Designing a minibinder against a HIT domain-containing protein

A tryptophan, with a phenylalanine one helical turn away, marks this site on the target, a HIT domain-containing protein from Verrucomicrobiota. All structures and binding outcomes here are computed predictions, and none has been measured.

Target sequence: MTPVGAEPIAKRNIFVNAHFRIEPCASCPIPGYLIVSPRVPVSSLAELSPDAQSALGATLVAATRAIEAVVHPQRVYCALFAEETRSVHFHLFPRSEWLLFSYSRAHPEDTEISGPRLMDWARRTFRKPITGMHSDETFEKIRTRLTSSMIAG

Starting binder, 87 residues: MKKKGYELEGKGEMKSEDPKEKLFAYLFENKKGEFILIVVSEIKGKRKILMERKVTERAHRILMQFAESGYQLSLEDVKIFLKKYNK

The binder's first helix initially lies against target Glu97 and Trp98, while a loop and a second helix cover target Phe101 and reach Arg105. Each candidate is made from the baseline, the best design so far. Edited residues always belong to the binder, and the partners they touch belong to the target.

1. Glu68 shares a backbone hydrogen bond with target His134, and Tyr85 rests on Phe101. What follows from p.Glu68Val with p.Tyr85Lys? Result: The candidate ranks lower, and no reliable pose emerges. Losing the aromatic contact with Phe101 may matter, but the paired edits cannot be separated.

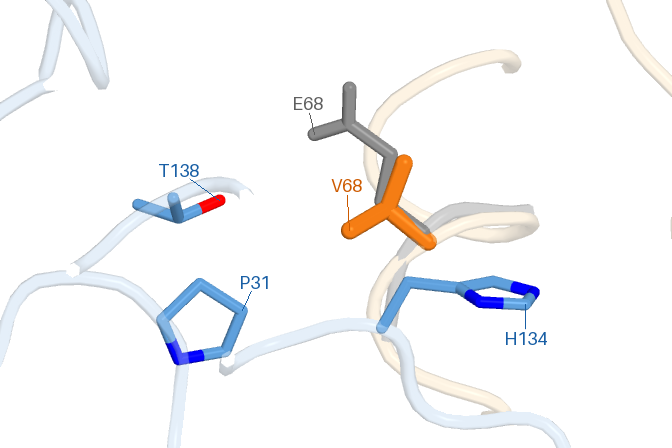
Edit p.Glu68Val is overlaid on the earlier pose, with the old side chain gray, the new one orange, and target Pro31, His134 and Thr138 blue. Only one of the repeated predictions is pictured each time, with dashes for its possible hydrogen bonds; the description keeps to bonds found in a majority of the models.

2. Loop residue Tyr71 touches target Trp98, Ser102 and Phe126, while Phe81 meets Phe101. How do p.Tyr71Ile and p.Phe81Gln fare? Result: The modelled interface deteriorates. In a shifted pose, Ile71 touches Trp98 and Phe101, Gln81 hydrogen-bonds to Glu97, and binder Arg58 loses its salt bridge to Glu97. The new contacts probably fail to replace the nonpolar packing of the lost rings.

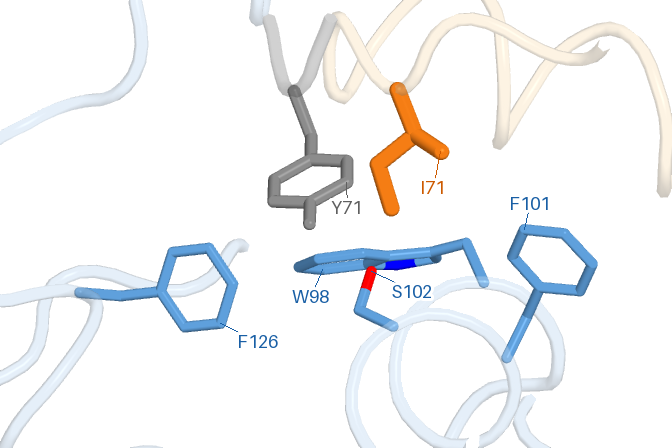
Edit p.Tyr71Ile appears with target Trp98, Phe101, Ser102 and Phe126.

3. Leu73, in the loop, leans on target Phe101, and Asp77, in the second helix, forms a salt bridge with Arg105. What do p.Leu73Tyr and p.Asp77Tyr do? Result: They are expected to hurt greatly, and the binder cannot be placed with confidence. Crowding by the rings, loss of the charge pair, or both could be responsible.

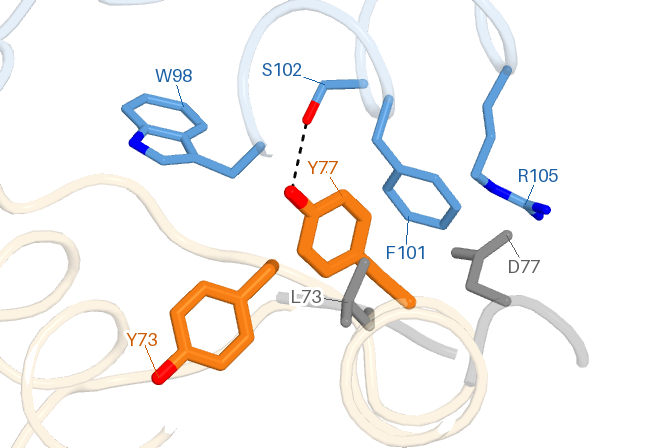
Edits p.Leu73Tyr and p.Asp77Tyr appear with target Trp98, Phe101, Ser102 and Arg105.

4. Loop residue Gly70 grazes the target from Ile130 to Met133, and Ile80 contacts Phe101. What comes of p.Gly70Ala with p.Ile80Tyr? Result: This candidate ranks lower and has no dependable pose. The loop may need glycine's flexibility, or tyrosine may be too bulky beside Phe101.

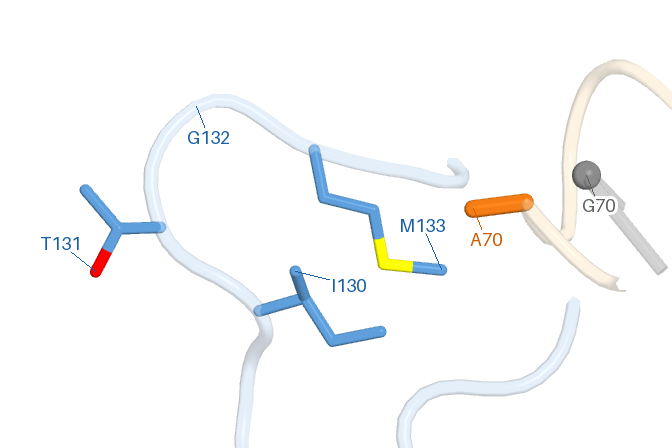
Edit p.Gly70Ala is shown with target Ile130, Thr131, Gly132 and Met133.

5. Phe66, on the first helix, lies against target Trp98 and Phe101. What is the effect of p.Phe66Met? Result: The ranking is essentially unchanged, so the starting design remains the baseline. Met66 keeps only the Trp98 contact, while binder Tyr85 gains one with Glu97. An aromatic ring seems dispensable here when a nonpolar side chain replaces it.

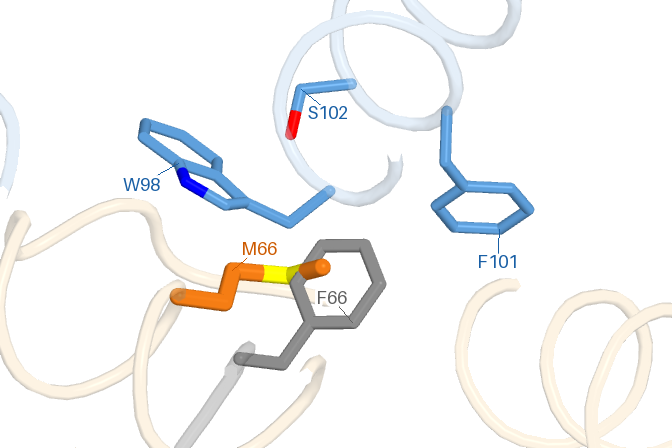
Edit p.Phe66Met is shown with target Trp98, Phe101 and Ser102.

6. Ile62, on the first helix, sits against target Glu97 and Trp98, and Phe81 against Phe101. How does p.Ile62Val with p.Phe81Trp compare? Result: Binding is predicted to be much weaker, with no trustworthy pose. Tryptophan may overfill the space beside Phe101, although this pair does not isolate it.

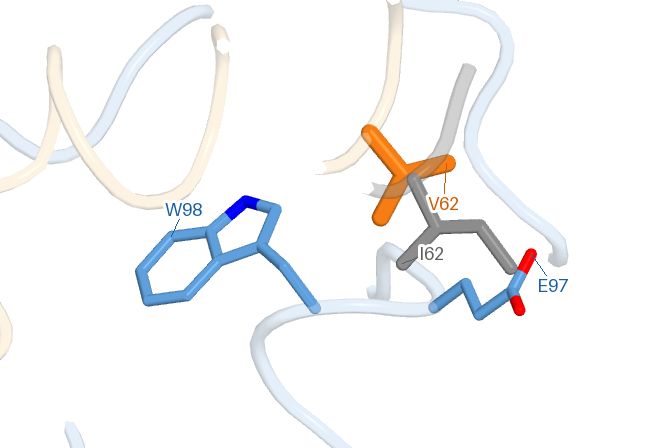
Edit p.Ile62Val appears with target Glu97 and Trp98.

7. Phe66 touches target Trp98 and Phe101, and Phe81 also touches Phe101. What happens with p.Phe66Ile and p.Phe81Leu? Result: The modelled interface improves, and both edits enter the baseline. Ile66 rests on Trp98 and Leu81 on Phe101. Binder Ser69 now reaches Phe126, and binder Tyr71 trades Trp98 for Trp121 and Thr125. Smaller aliphatic side chains may let the binder settle around the target's rings, though neither edit can take the credit alone.

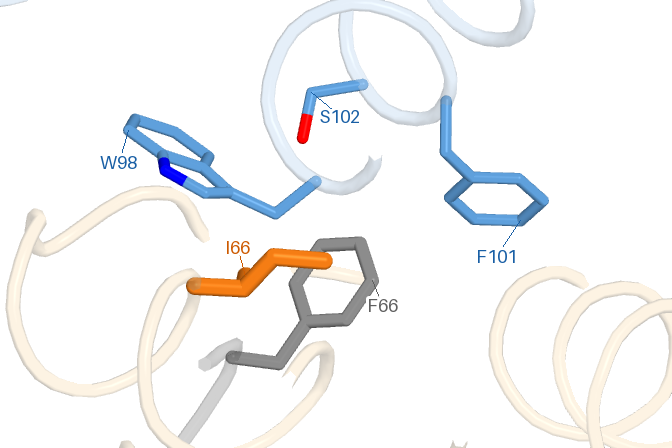
Edit p.Phe66Ile is drawn with target Trp98, Phe101 and Ser102.

8. Ile80 presses on target Phe101 from the second helix. What does p.Ile80Asn do? Result: The candidate ranks far lower, and its placement is uncertain. A polar amide is probably a poor substitute for a hydrocarbon against a phenyl ring.

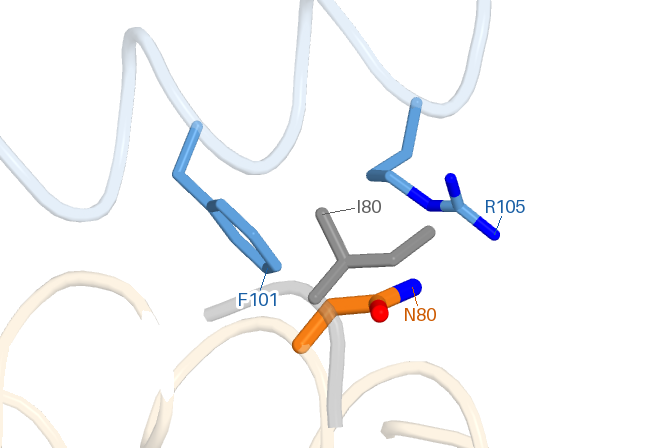
Edit p.Ile80Asn is drawn with target Phe101 and Arg105.

9. Asp77 lies against target Arg105 and pairs with its charge. How does p.Asp77Ile fare? Result: The edit is expected to hurt badly, leaving no convincing pose. Isoleucine cannot form the salt bridge, which plausibly contributes to the loss.

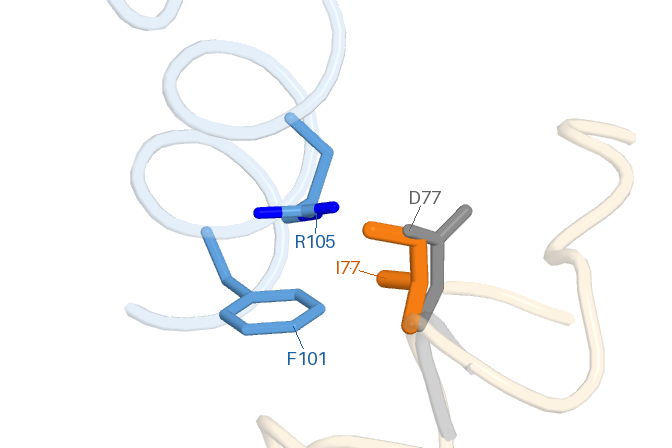
Edit p.Asp77Ile is overlaid on the earlier pose with target Phe101 and Arg105.

10. In the baseline, Glu68 touches target His134 and Ser135 and hydrogen-bonds to the latter's backbone. What follows from p.Glu68Leu? Result: The candidate is predicted to bind more tightly and becomes the baseline. Leu68 lies against Thr131 and His134, suggesting that nonpolar packing suits this edge of the site. Valine is nonpolar too, but it is shorter, less suited to helices, and was tried only alongside p.Tyr85Lys.

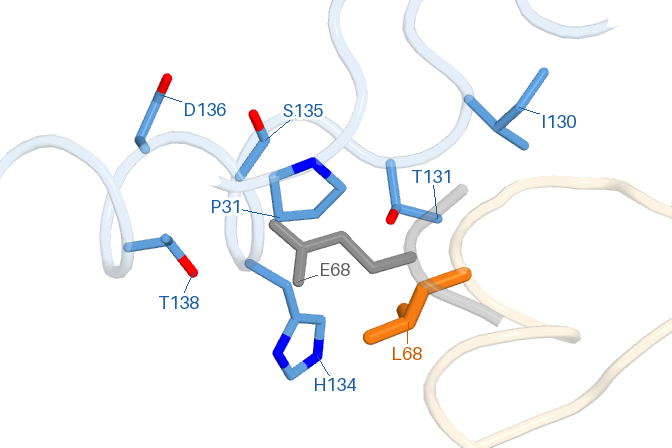
Edit p.Glu68Leu appears with target Pro31, Ile130, Thr131, His134, Ser135, Asp136 and Thr138.

11. Ile62 contacts target Glu97 and Trp98, and Asp77 pairs with Arg105. What do p.Ile62Val and p.Asp77Lys produce? Result: The modelled interface deteriorates sharply. The binder shifts, Val62 keeps only Glu97, and Lys77 lies on Phe101. Binder Arg58 and Arg61 both lose salt bridges to Glu97. Repulsion between the lysine and target Arg105 may drive the rearrangement.

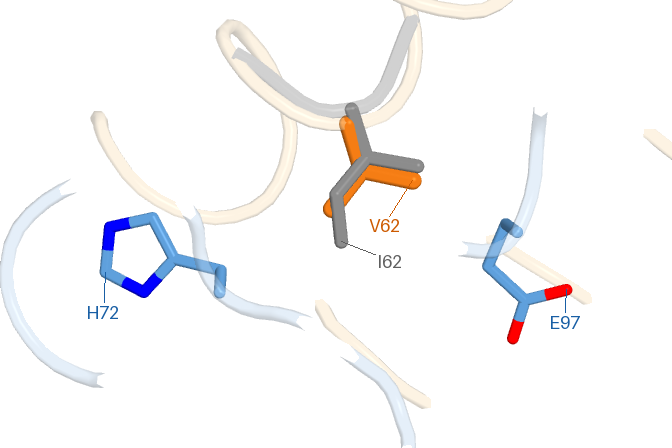
Edit p.Ile62Val appears with target His72 and Glu97, the earlier binder overlaid on the candidate's pose.

12. Asp77 supplies a carboxylate to target Arg105. What is the effect of p.Asp77Glu? Result: The candidate ranks far lower. Glu77 retains both the packing and the salt bridge, so the contacts do not explain the drop. Side-chain length may matter as well as charge.

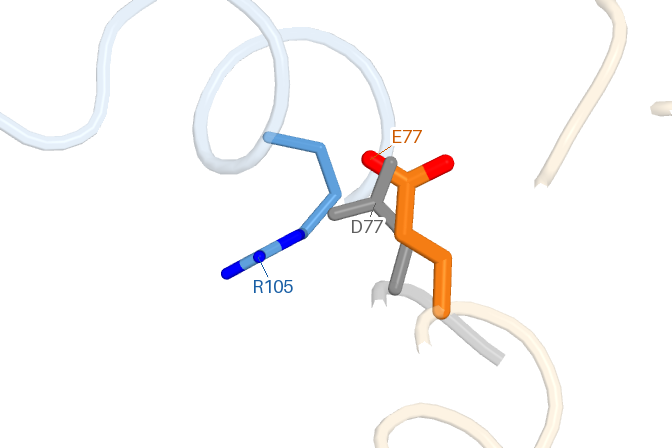
Edit p.Asp77Glu is shown with target Arg105.

13. Ile62 meets target Glu97 and Trp98, while Glu76, on the second helix, only brushes Arg105. How does p.Ile62Val with p.Glu76Ala compare? Result: The ranking holds about level, and the baseline stays. Val62 keeps both partners, and Ala76 makes no lasting contact. This suggests that the earlier losses involving p.Ile62Val owe more to its companion edits.

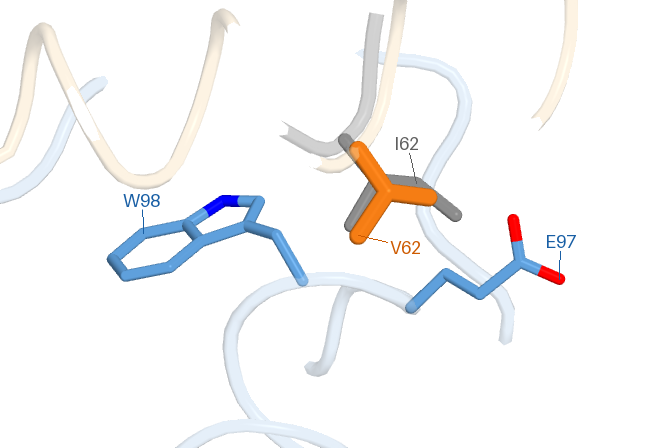
Edit p.Ile62Val is drawn with target Glu97 and Trp98.

14. Ser69, at the end of the first helix, touches target Trp98 and Phe126. What does p.Ser69Phe bring? Result: Predicted binding is about the same, and the edit is not kept. Phe69 retains those partners and adds Pro29, Ile30, Pro31, Lys128 and Pro129, while binder Arg61 loses its salt bridge to Glu97. Gains and losses may cancel, so broader contact need not raise the ranking.

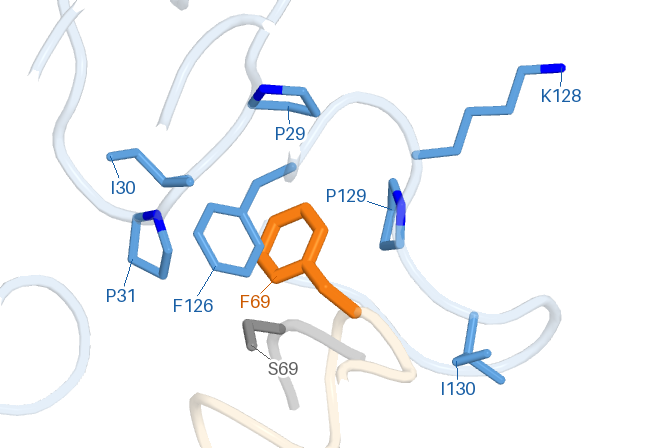
Edit p.Ser69Phe appears with target Pro29, Ile30, Pro31, Phe126, Lys128, Pro129 and Ile130.

15. Arg58 forms a salt bridge with target Glu97, as Asp77 does with Arg105. What comes of p.Arg58Tyr with p.Asp77Glu? Result: The candidate is predicted to bind far more weakly, and its pose is unresolved. Since p.Asp77Glu alone ranks far lower, the tyrosine's share is unknown.

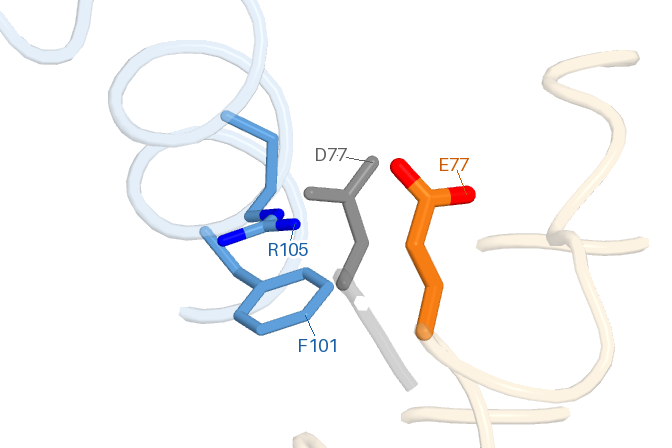
Edit p.Asp77Glu is drawn with target Phe101 and Arg105.

16. Leu81 rests on target Phe101 from the second helix. How does p.Leu81Val fare? Result: The modelled interface deteriorates greatly. Val81 still touches Phe101, but binder Arg61, Leu68 and Tyr71 lose their respective links to Glu97, His134 and Trp121, and binder Glu9 approaches the like-charged target Glu137. Shorter, beta-branched valine may alter how the whole binder sits.

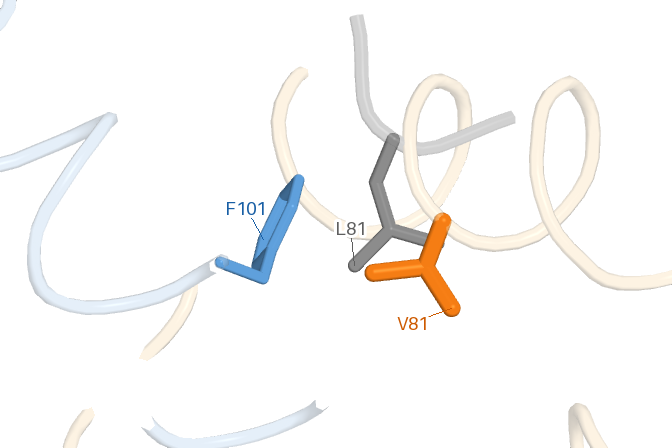
Edit p.Leu81Val is shown with target Phe101.

17. Ile62 lies on target Glu97 and Trp98, and Asp77 bridges to Arg105. What happens with p.Ile62Val and p.Asp77Ala? Result: The pair is expected to hurt severely, and no reliable pose is found. Valine is tolerated in candidate 13, so losing the aspartate is the likelier cause.

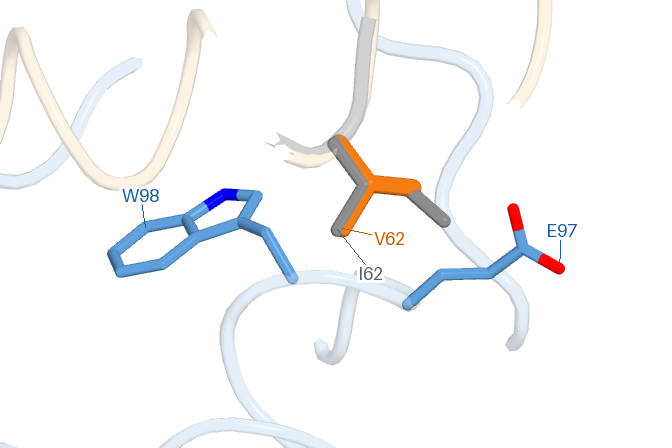
Edit p.Ile62Val is shown with target Glu97 and Trp98.

18. Loop residue Thr56 has no consistent target contact, and Arg58, on the first helix, pairs with Glu97. What do p.Thr56Val and p.Arg58Lys do? Result: The candidate ranks higher, and both edits are kept. Val56 still has no regular partner, and Lys58 preserves the salt bridge. Binder Tyr85 now touches and hydrogen-bonds to Glu97, while binder Arg61 loses its bridge there. This rearrangement may explain the gain, but neither edit is tested alone.

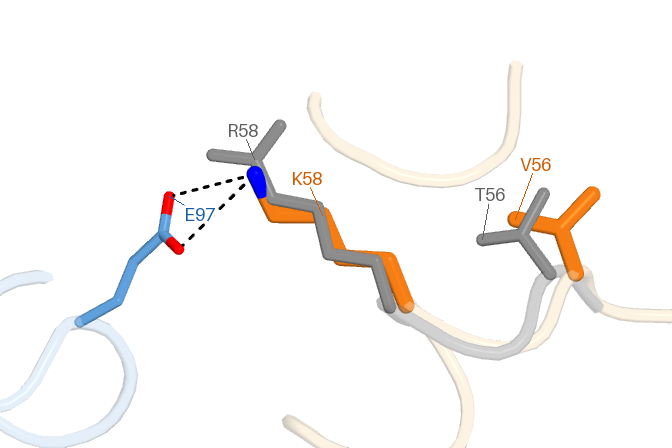
Edits p.Thr56Val and p.Arg58Lys appear with target Glu97.

Candidate 18 is the best design overall, carrying p.Thr56Val, p.Arg58Lys, p.Phe66Ile, p.Glu68Leu and p.Phe81Leu. It ranks far higher than the start, and its interface is predicted with confidence.

Final sequence: MKKKGYELEGKGEMKSEDPKEKLFAYLFENKKGEFILIVVSEIKGKRKILMERKVVEKAHRILMQIALSGYQLSLEDVKILLKKYNK

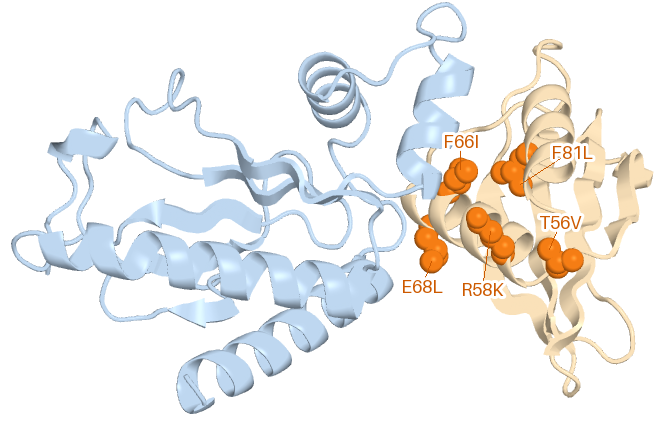
The final complex shows the target in pale blue and the binder in pale orange, with side chains that differ from the start as orange spheres.

The predictions favor a binder that covers target Trp98 and Phe101 with medium-sized nonpolar side chains. Binder Ile62 and Ile66, alongside Gln65 and Ser69, meet Trp98, while binder Leu73, Ile80, Leu81 and Tyr85 surround Phe101. At the rim, the favored design sets Tyr71 against target Ser102, Trp121, Thr125 and Phe126, and Leu68 against target His134.

Complementary charges flank this patch. Target Glu97 takes a positive side chain from binder position 58 and a hydrogen bond from Tyr85. Opposite target Arg105, the predictions favor aspartate specifically at binder position 77, since every candidate replacing it ranks far lower, even with glutamate.

On the binder, the predictions also argue against asparagine at 80 and valine at 81. Less certainly, because the edits come in pairs, they disfavor tyrosine at 73 or 80, tryptophan or glutamine at 81, and removing the tyrosines at 71 and 85. Positions 62, 66, 69 and 76 appear more forgiving of the substitutions tried.